# Editing a nanobody against 50S ribosomal protein L30e

The target is 50S ribosomal protein L30e from Nitrososphaerota.

Target sequence: MKMAEGKQVIETKDLKRHLEVISRTGKMILGFRQSYLSILNRKTKLIILASNCPPNLEREIVIACKMAGIPYIKVNVPSVELGYMAGKPFSAAVISILDPGSSNILEQVMPSEEEAY

Starting nanobody, numbered sequentially along the chain: EVQLVESGGGLVQPGGSLRLSCAASGFTVSSNTMGWFRQAPGQEREFVALISAGSGSTDYSDSAKGRFTISRDNAKNTVYLQMNSLKPEDTGVYFCAATRSNLVAAGPGYYTYWGQGTQVTVSS

In silico complex, binder last:
Amino acid sequence: MKMAEGKQVIETKDLKRHLEVISRTGKMILGFRQSYLSILNRKTKLIILASNCPPNLEREIVIACKMAGIPYIKVNVPSVELGYMAGKPFSAAVISILDPGSSNILEQVMPSEEEAY
Amino acid sequence: EVQLVESGGGLVQPGGSLRLSCAASGFTVSSNTMGWFRQAPGQEREFVALISAGSGSTDYSDSAKGRFTISRDNAKNTVYLQMNSLKPEDTGVYFCAATRSNLVAAGPGYYTYWGQGTQVTVSS
């Protein structure tokens, strides 16, 4: 299992909780093709990449995010587990958050209140 | 204790070049997204360039593309901004910044750690 690079912004247990809330109250897209289109149409608010996202798919998603000004993170969760966290019976190398619903995932990627003060 | 210290600013003629340095302490520059922002008097801080954690993917503002290059020296724990073909509109205070994490974003609100800035003046 390939580990994500750099310091994680969201811990694994918190990520599962966020994705569960978003699946019930918000909107997300799983998979490369639909995520790519959502990014270019500026509908995506955050991209989540699995730790084992294929390098060529990751590269294309990153380019699209750069063009559209969309933030992204790579998590220490492989695609099989990420799909399960999103409530699907299949793997997801890329998840696109369009509407966080009742989840505060977008606030969590901002600087913490302690560091902001 | 995270600290970012910029250096390398100064006065330069239009068309000239400068290299800015950002020495980091309290974390390893390859662990976080590092960015450069600039601020002209009376303006908000504006994104110039970033380099991501790990692999070091880069991104630039439209005004910086083709003229500026962000780079990283992990052995010196330092990030650089090479600025070529400088224009009067590049004048401002340049800030080095870091996210807390591997988050990649161009918005200044995503950056937790900030240096004090270094002045760049491009005079006609």

All structures and binding changes here are computed predictions, and none has been checked by experiment.

## Arg100Thr

Arg100Thr, in the nanobody's CDR3 loop, is predicted to diminish binding sharply. Arginine lies against target Glu115 and forms a salt bridge with it, which the short, neutral threonine cannot do. The mutant has no reliable bound model, and the starting design remains the incumbent.

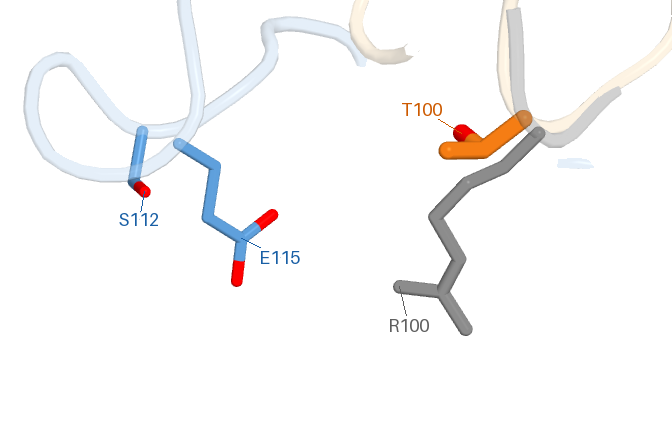
Arg100Thr, with the old side chain in gray, the new one in orange, and target Ser112 and Glu115 in blue. The close-ups each come from a single predicted structure, whose polar contacts are dashed; only those that persist from model to model count as bonds in the text.

## Tyr110Leu

Tyr110Leu, also in CDR3, is predicted to diminish binding greatly. Tyrosine rests on a hydrophobic patch formed by target Pro71, Val109 and Met110. The mutant cannot be placed with confidence, perhaps because leucine covers less of this patch than an aromatic ring does.

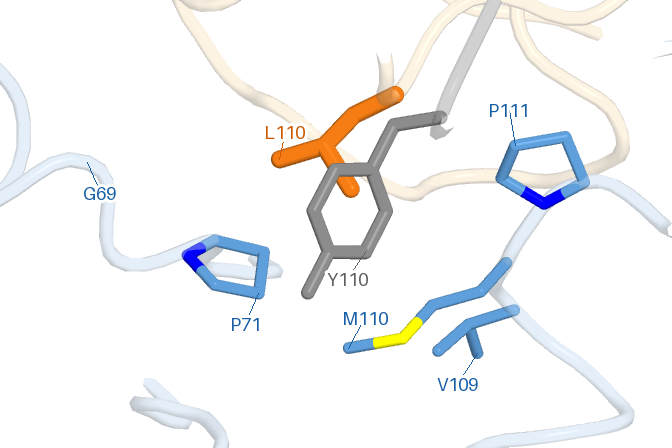
Tyr110Leu beside target Pro71, Val109 and Met110.

## Asn102Arg

The CDR3 edit Asn102Arg is predicted to diminish binding severely. Asparagine sits against target Gly6 and hydrogen-bonds to the backbone of target Lys74. A long, charged side chain may fit poorly here, although the mutant's position is too uncertain to tell.

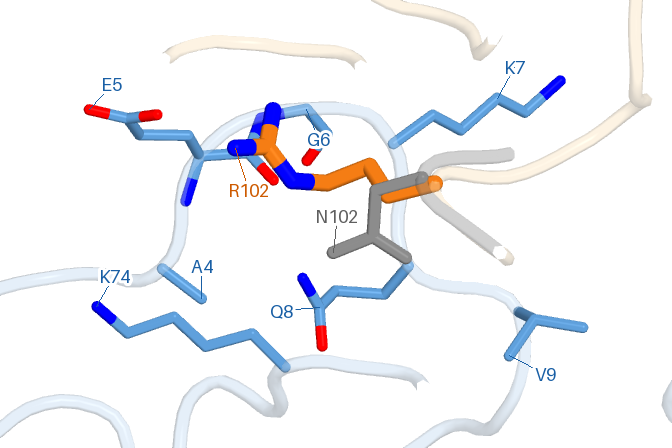
Asn102Arg laid onto the earlier design's pose, with target Gly6, Val9 and Lys74.

## Asn102Met

Asn102Met is predicted to diminish binding by a wide margin. Methionine brings a nonpolar side chain to the spot where asparagine meets the backbone of target Lys74. It may suit these surroundings poorly, but no dependable complex emerges to show why.

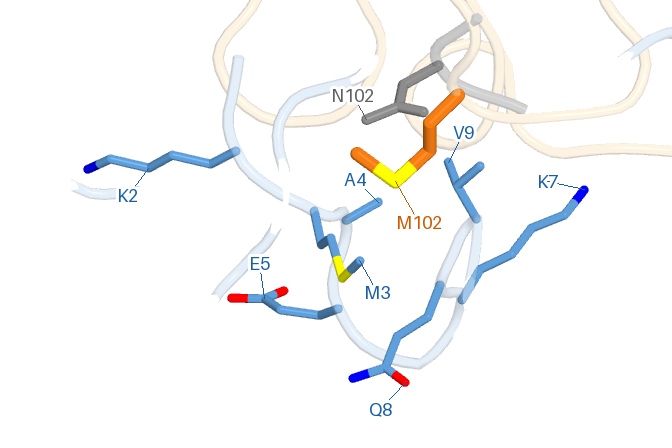
Asn102Met with target Lys7, Gln8 and Val9.

## Ala53Tyr

In CDR2, Ala53Tyr is predicted to diminish binding. Alanine only grazes target Gly6, and with tyrosine the binding arrangement becomes uncertain. There may be too little room for the ring.

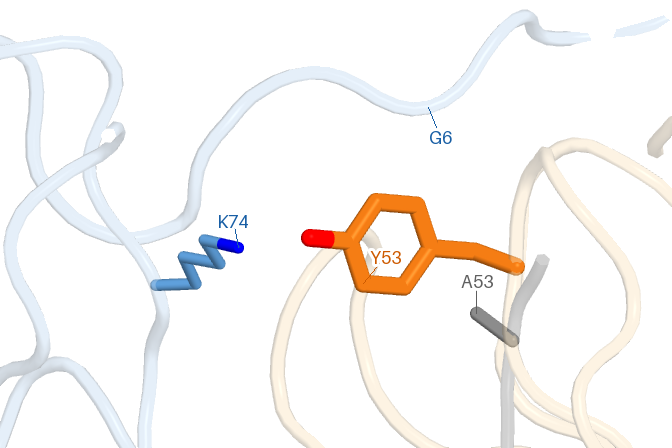
Ala53Tyr with target Gly6 and Lys74.

## Gly109Arg

Gly109Arg, in CDR3, is predicted to boost binding strongly, and this mutant becomes the incumbent. Local contact stays light: glycine brushes target Met110 and Pro111, while arginine brushes target Pro111 and Glu113.

The nanobody as a whole shifts, however. Its Arg100 gains a hydrogen bond to the backbone of target Glu107, its Leu103 settles on target Met110, and its Ser31 meets target Lys7, while its Ser101 leaves target Val9. Replacing a flexible glycine may favor a better loop shape, so the benefit need not come from arginine's charge.

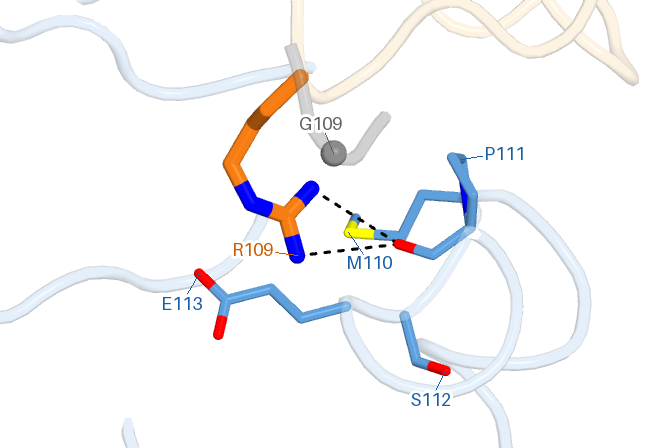
Gly109Arg near target Met110, Pro111 and Glu113.

## Arg100Gln and Asn102Trp

Together, Arg100Gln and Asn102Trp are predicted to diminish binding steeply. In the incumbent, Arg100 bonds to the target's Glu107 backbone and Glu115 side chain, while Asn102 engages target Ile73 and the Lys74 backbone. Lost charge or added bulk could each be responsible, and the mutant gives no trustworthy complex to distinguish them.

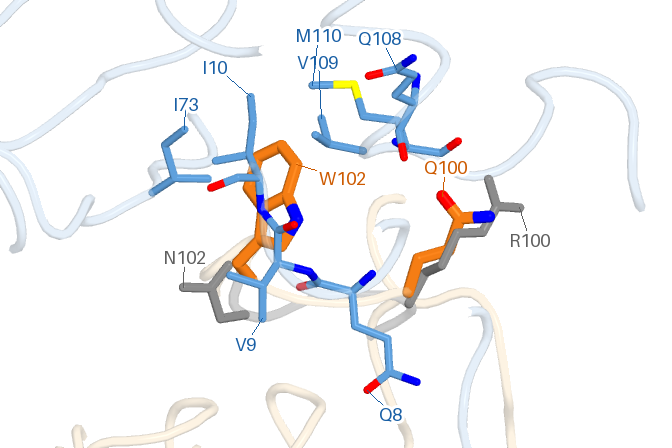
Arg100Gln and Asn102Trp with target Val9, Ile73 and Val109.

## Ser31Asp and Asn102Trp

Pairing Ser31Asp in CDR1 with Asn102Trp is predicted to diminish binding greatly. Serine lies against target Lys7, which aspartate could in principle attract, yet the mutant finds no convincing placement. Tryptophan, common to both double mutants, may crowd target Ile73 and Lys74, but its effect is not isolated.

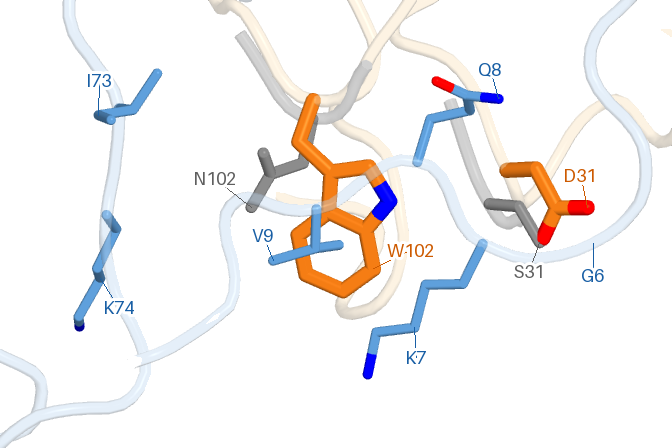
Ser31Asp and Asn102Trp with target Lys7, Ile73 and Lys74.

## Asn102Gln and Gly107Lys

The CDR3 pair Asn102Gln and Gly107Lys is predicted to boost binding, and both edits join the incumbent. Glutamine keeps the contact with target Ile73 and reaches target Val9, but gives up the hydrogen bond to target Lys74. Lysine lies against target Gly69, whereas glycine had no lasting contact.

Elsewhere, nanobody Ser31 leaves target Lys7, and nanobody Tyr110 loses a hydrogen bond to the backbone of target Gly69. This mutant alone cannot show which edit matters.

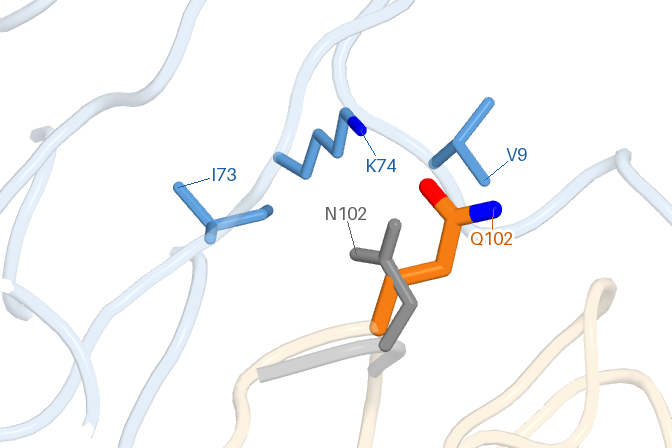
Asn102Gln beside target Val9, Ile73 and Lys74.

## Gly26Thr

Gly26Thr, in CDR1, is predicted to leave binding about the same. Glycine makes no consistent contact and threonine merely skims target Glu5, suggesting a peripheral position. Nanobody Ser101 loses a hydrogen bond to the backbone of target Val109, and the edit is not kept.

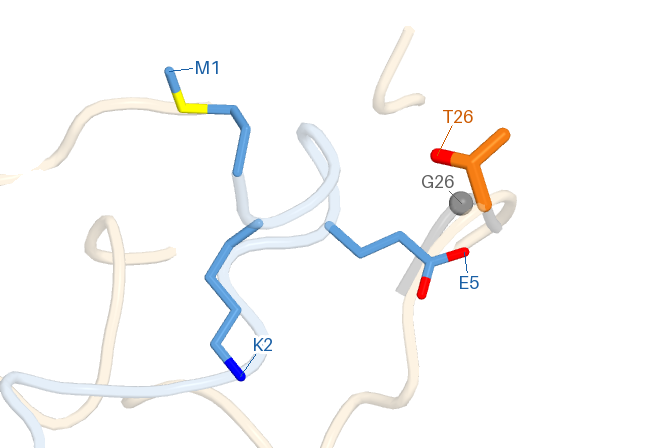
Gly26Thr with target Met1, Lys2 and Glu5.

## Gln102Asn

The reversion Gln102Asn makes little difference to predicted binding, so the incumbent keeps glutamine. Asparagine stays on target Ile73 and trades contact with target Val9 for the hydrogen bond to target Lys74. Nanobody Ser101 again loses its bond to target Val109. Since the two amides perform alike, the earlier gain probably comes from Gly107Lys.

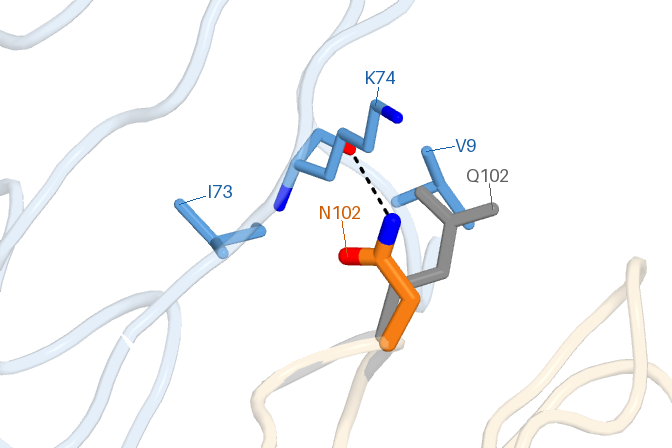
Gln102Asn beside target Val9, Ile73 and Lys74.

## Ala106Val

Ala106Val, in CDR3, is predicted to boost binding and is carried forward. Alanine scarcely reaches Lys66 on a target helix, whereas valine packs against it, probably using its extra methyl groups to meet the lysine's hydrocarbon stem. Nanobody Arg100 also gains contact with target Val109, while nanobody Ser101 loses its hydrogen bond to that residue.

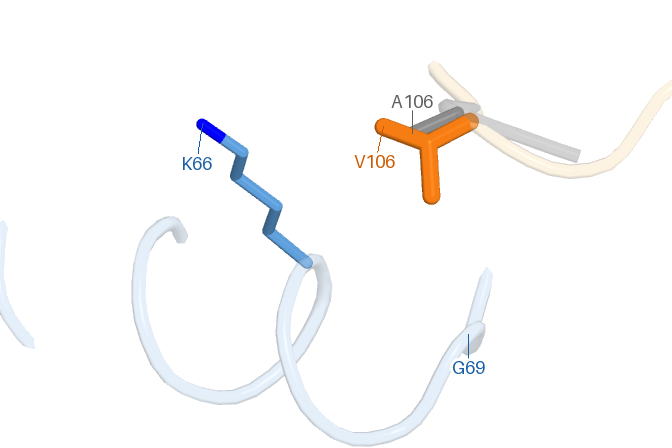
Ala106Val near target Lys66 and Gly69.

## Tyr110Val

Tyr110Val is predicted to diminish binding sharply. The ring covers target Pro71 and Met110, but valine makes only glancing contact with target Pro71 and Pro111. Nanobody Arg109 also loses a hydrogen bond to the backbone of target Pro111. As with leucine, a smaller aliphatic group seems unable to replace the ring.

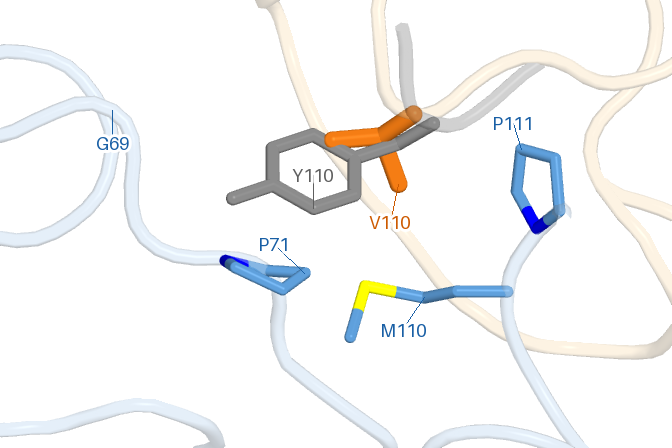
Tyr110Val with target Pro71, Met110 and Pro111.

## Gln102Asn and Arg109Glu

With Gln102Asn and Arg109Glu combined, predicted binding is essentially unchanged, and the incumbent stands. Asparagine retains target Ile73 and adds target Val9 and the Lys74 backbone bond. Arginine's hydrogen bond to target Pro111 and packing on target Glu113 give way to faint glutamate contacts with target Pro111, Ala116 and Tyr117. Nanobody Arg100 also leaves target Val109.

Tolerance of this charge reversal supports the idea that Gly109Arg helps mainly by replacing glycine.

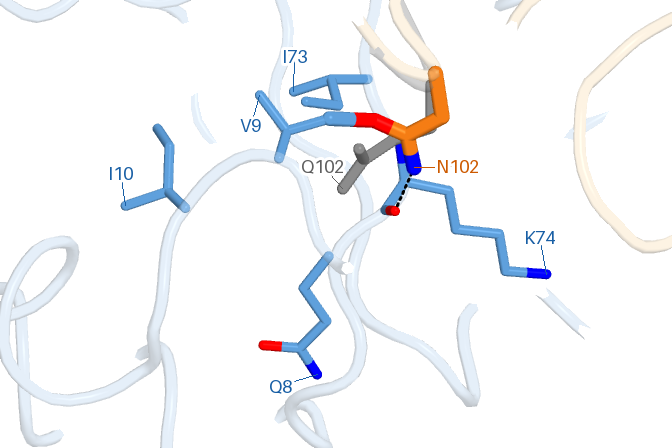
Gln102Asn with target Gln8, Val9, Ile73 and Lys74.

## Gln102Gly

Gln102Gly is predicted neither to boost nor to diminish binding appreciably, and is not retained. Packing on target Ile73 gives way to a slight touch on target Tyr72, and nanobody Arg100 loses contact with target Val109. The side chain appears dispensable in this incumbent, so arginine and methionine may have hurt through what they introduced.

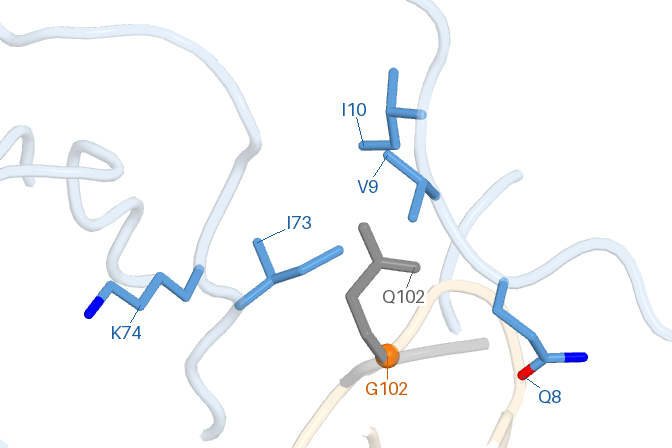
Gln102Gly with target Val9, Ile73 and Lys74.

## Val104Phe

In CDR3, Val104Phe is predicted to diminish binding severely. Both residues pack against Tyr72 on a target strand and form a backbone-to-backbone hydrogen bond with it, so the contacts do not explain the loss. Compact, β-branched valine may simply suit this strand-like pairing better.

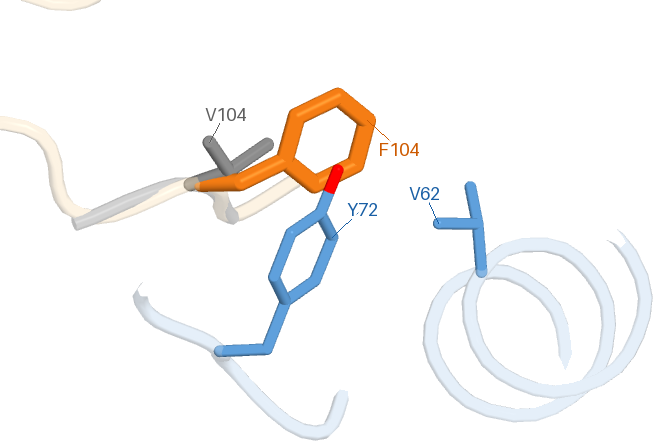
Val104Phe near target Val62 and Tyr72.

## Thr112Ala

The CDR3 edit Thr112Ala leaves predicted binding roughly level, and the incumbent is retained. Either side chain only just reaches target Pro111. Nanobody Arg100 loses its hydrogen bond to target Glu107 and its packing on target Val109, apparently at little cost.

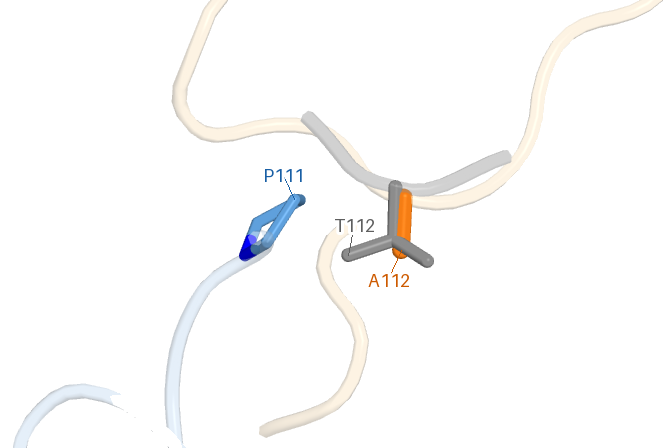
Thr112Ala beside target Pro111.

## The design with Asn102Gln, Ala106Val, Gly107Lys and Gly109Arg

The best design overall carries these four CDR3 edits, which together are predicted to boost binding greatly over the start.

Final sequence: EVQLVESGGGLVQPGGSLRLSCAASGFTVSSNTMGWFRQAPGQEREFVALISAGSGSTDYSDSAKGRFTISRDNAKNTVYLQMNSLKPEDTGVYFCAATRSQLVAVKPRYYTYWGQGTQVTVSS

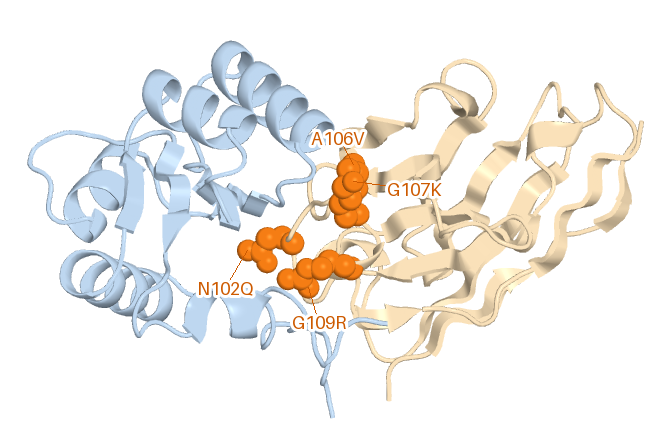
The final complex, with the target in pale blue, the nanobody in pale orange, and side chains that differ from the start as orange spheres.

## What this target wants from a binder

The predictions favor an interface carried by CDR3, with arginine at 100 to pair with target Glu115, compact valine at 104 against target Tyr72, and tyrosine at 110 over target Pro71 and Met110. Nanobody Leu103 and Ala105 add hydrophobic packing around target Pro71, and Asp59 in CDR2 forms a salt bridge with target Lys66.

Around this core, the models prefer valine at nanobody position 106, probably lysine at 107, and a side chain in place of glycine at 109, where either charge appears acceptable. Position 102 accepts asparagine, glutamine or glycine.

The predictions argue against threonine at 100, smaller aliphatic residues at 110, and aromatic rings at 53 or 104. They also disfavor arginine or methionine at 102, at least in the starting design. Glutamine at 100 and tryptophan at 102 are suspect as well, though both appear only in double mutants.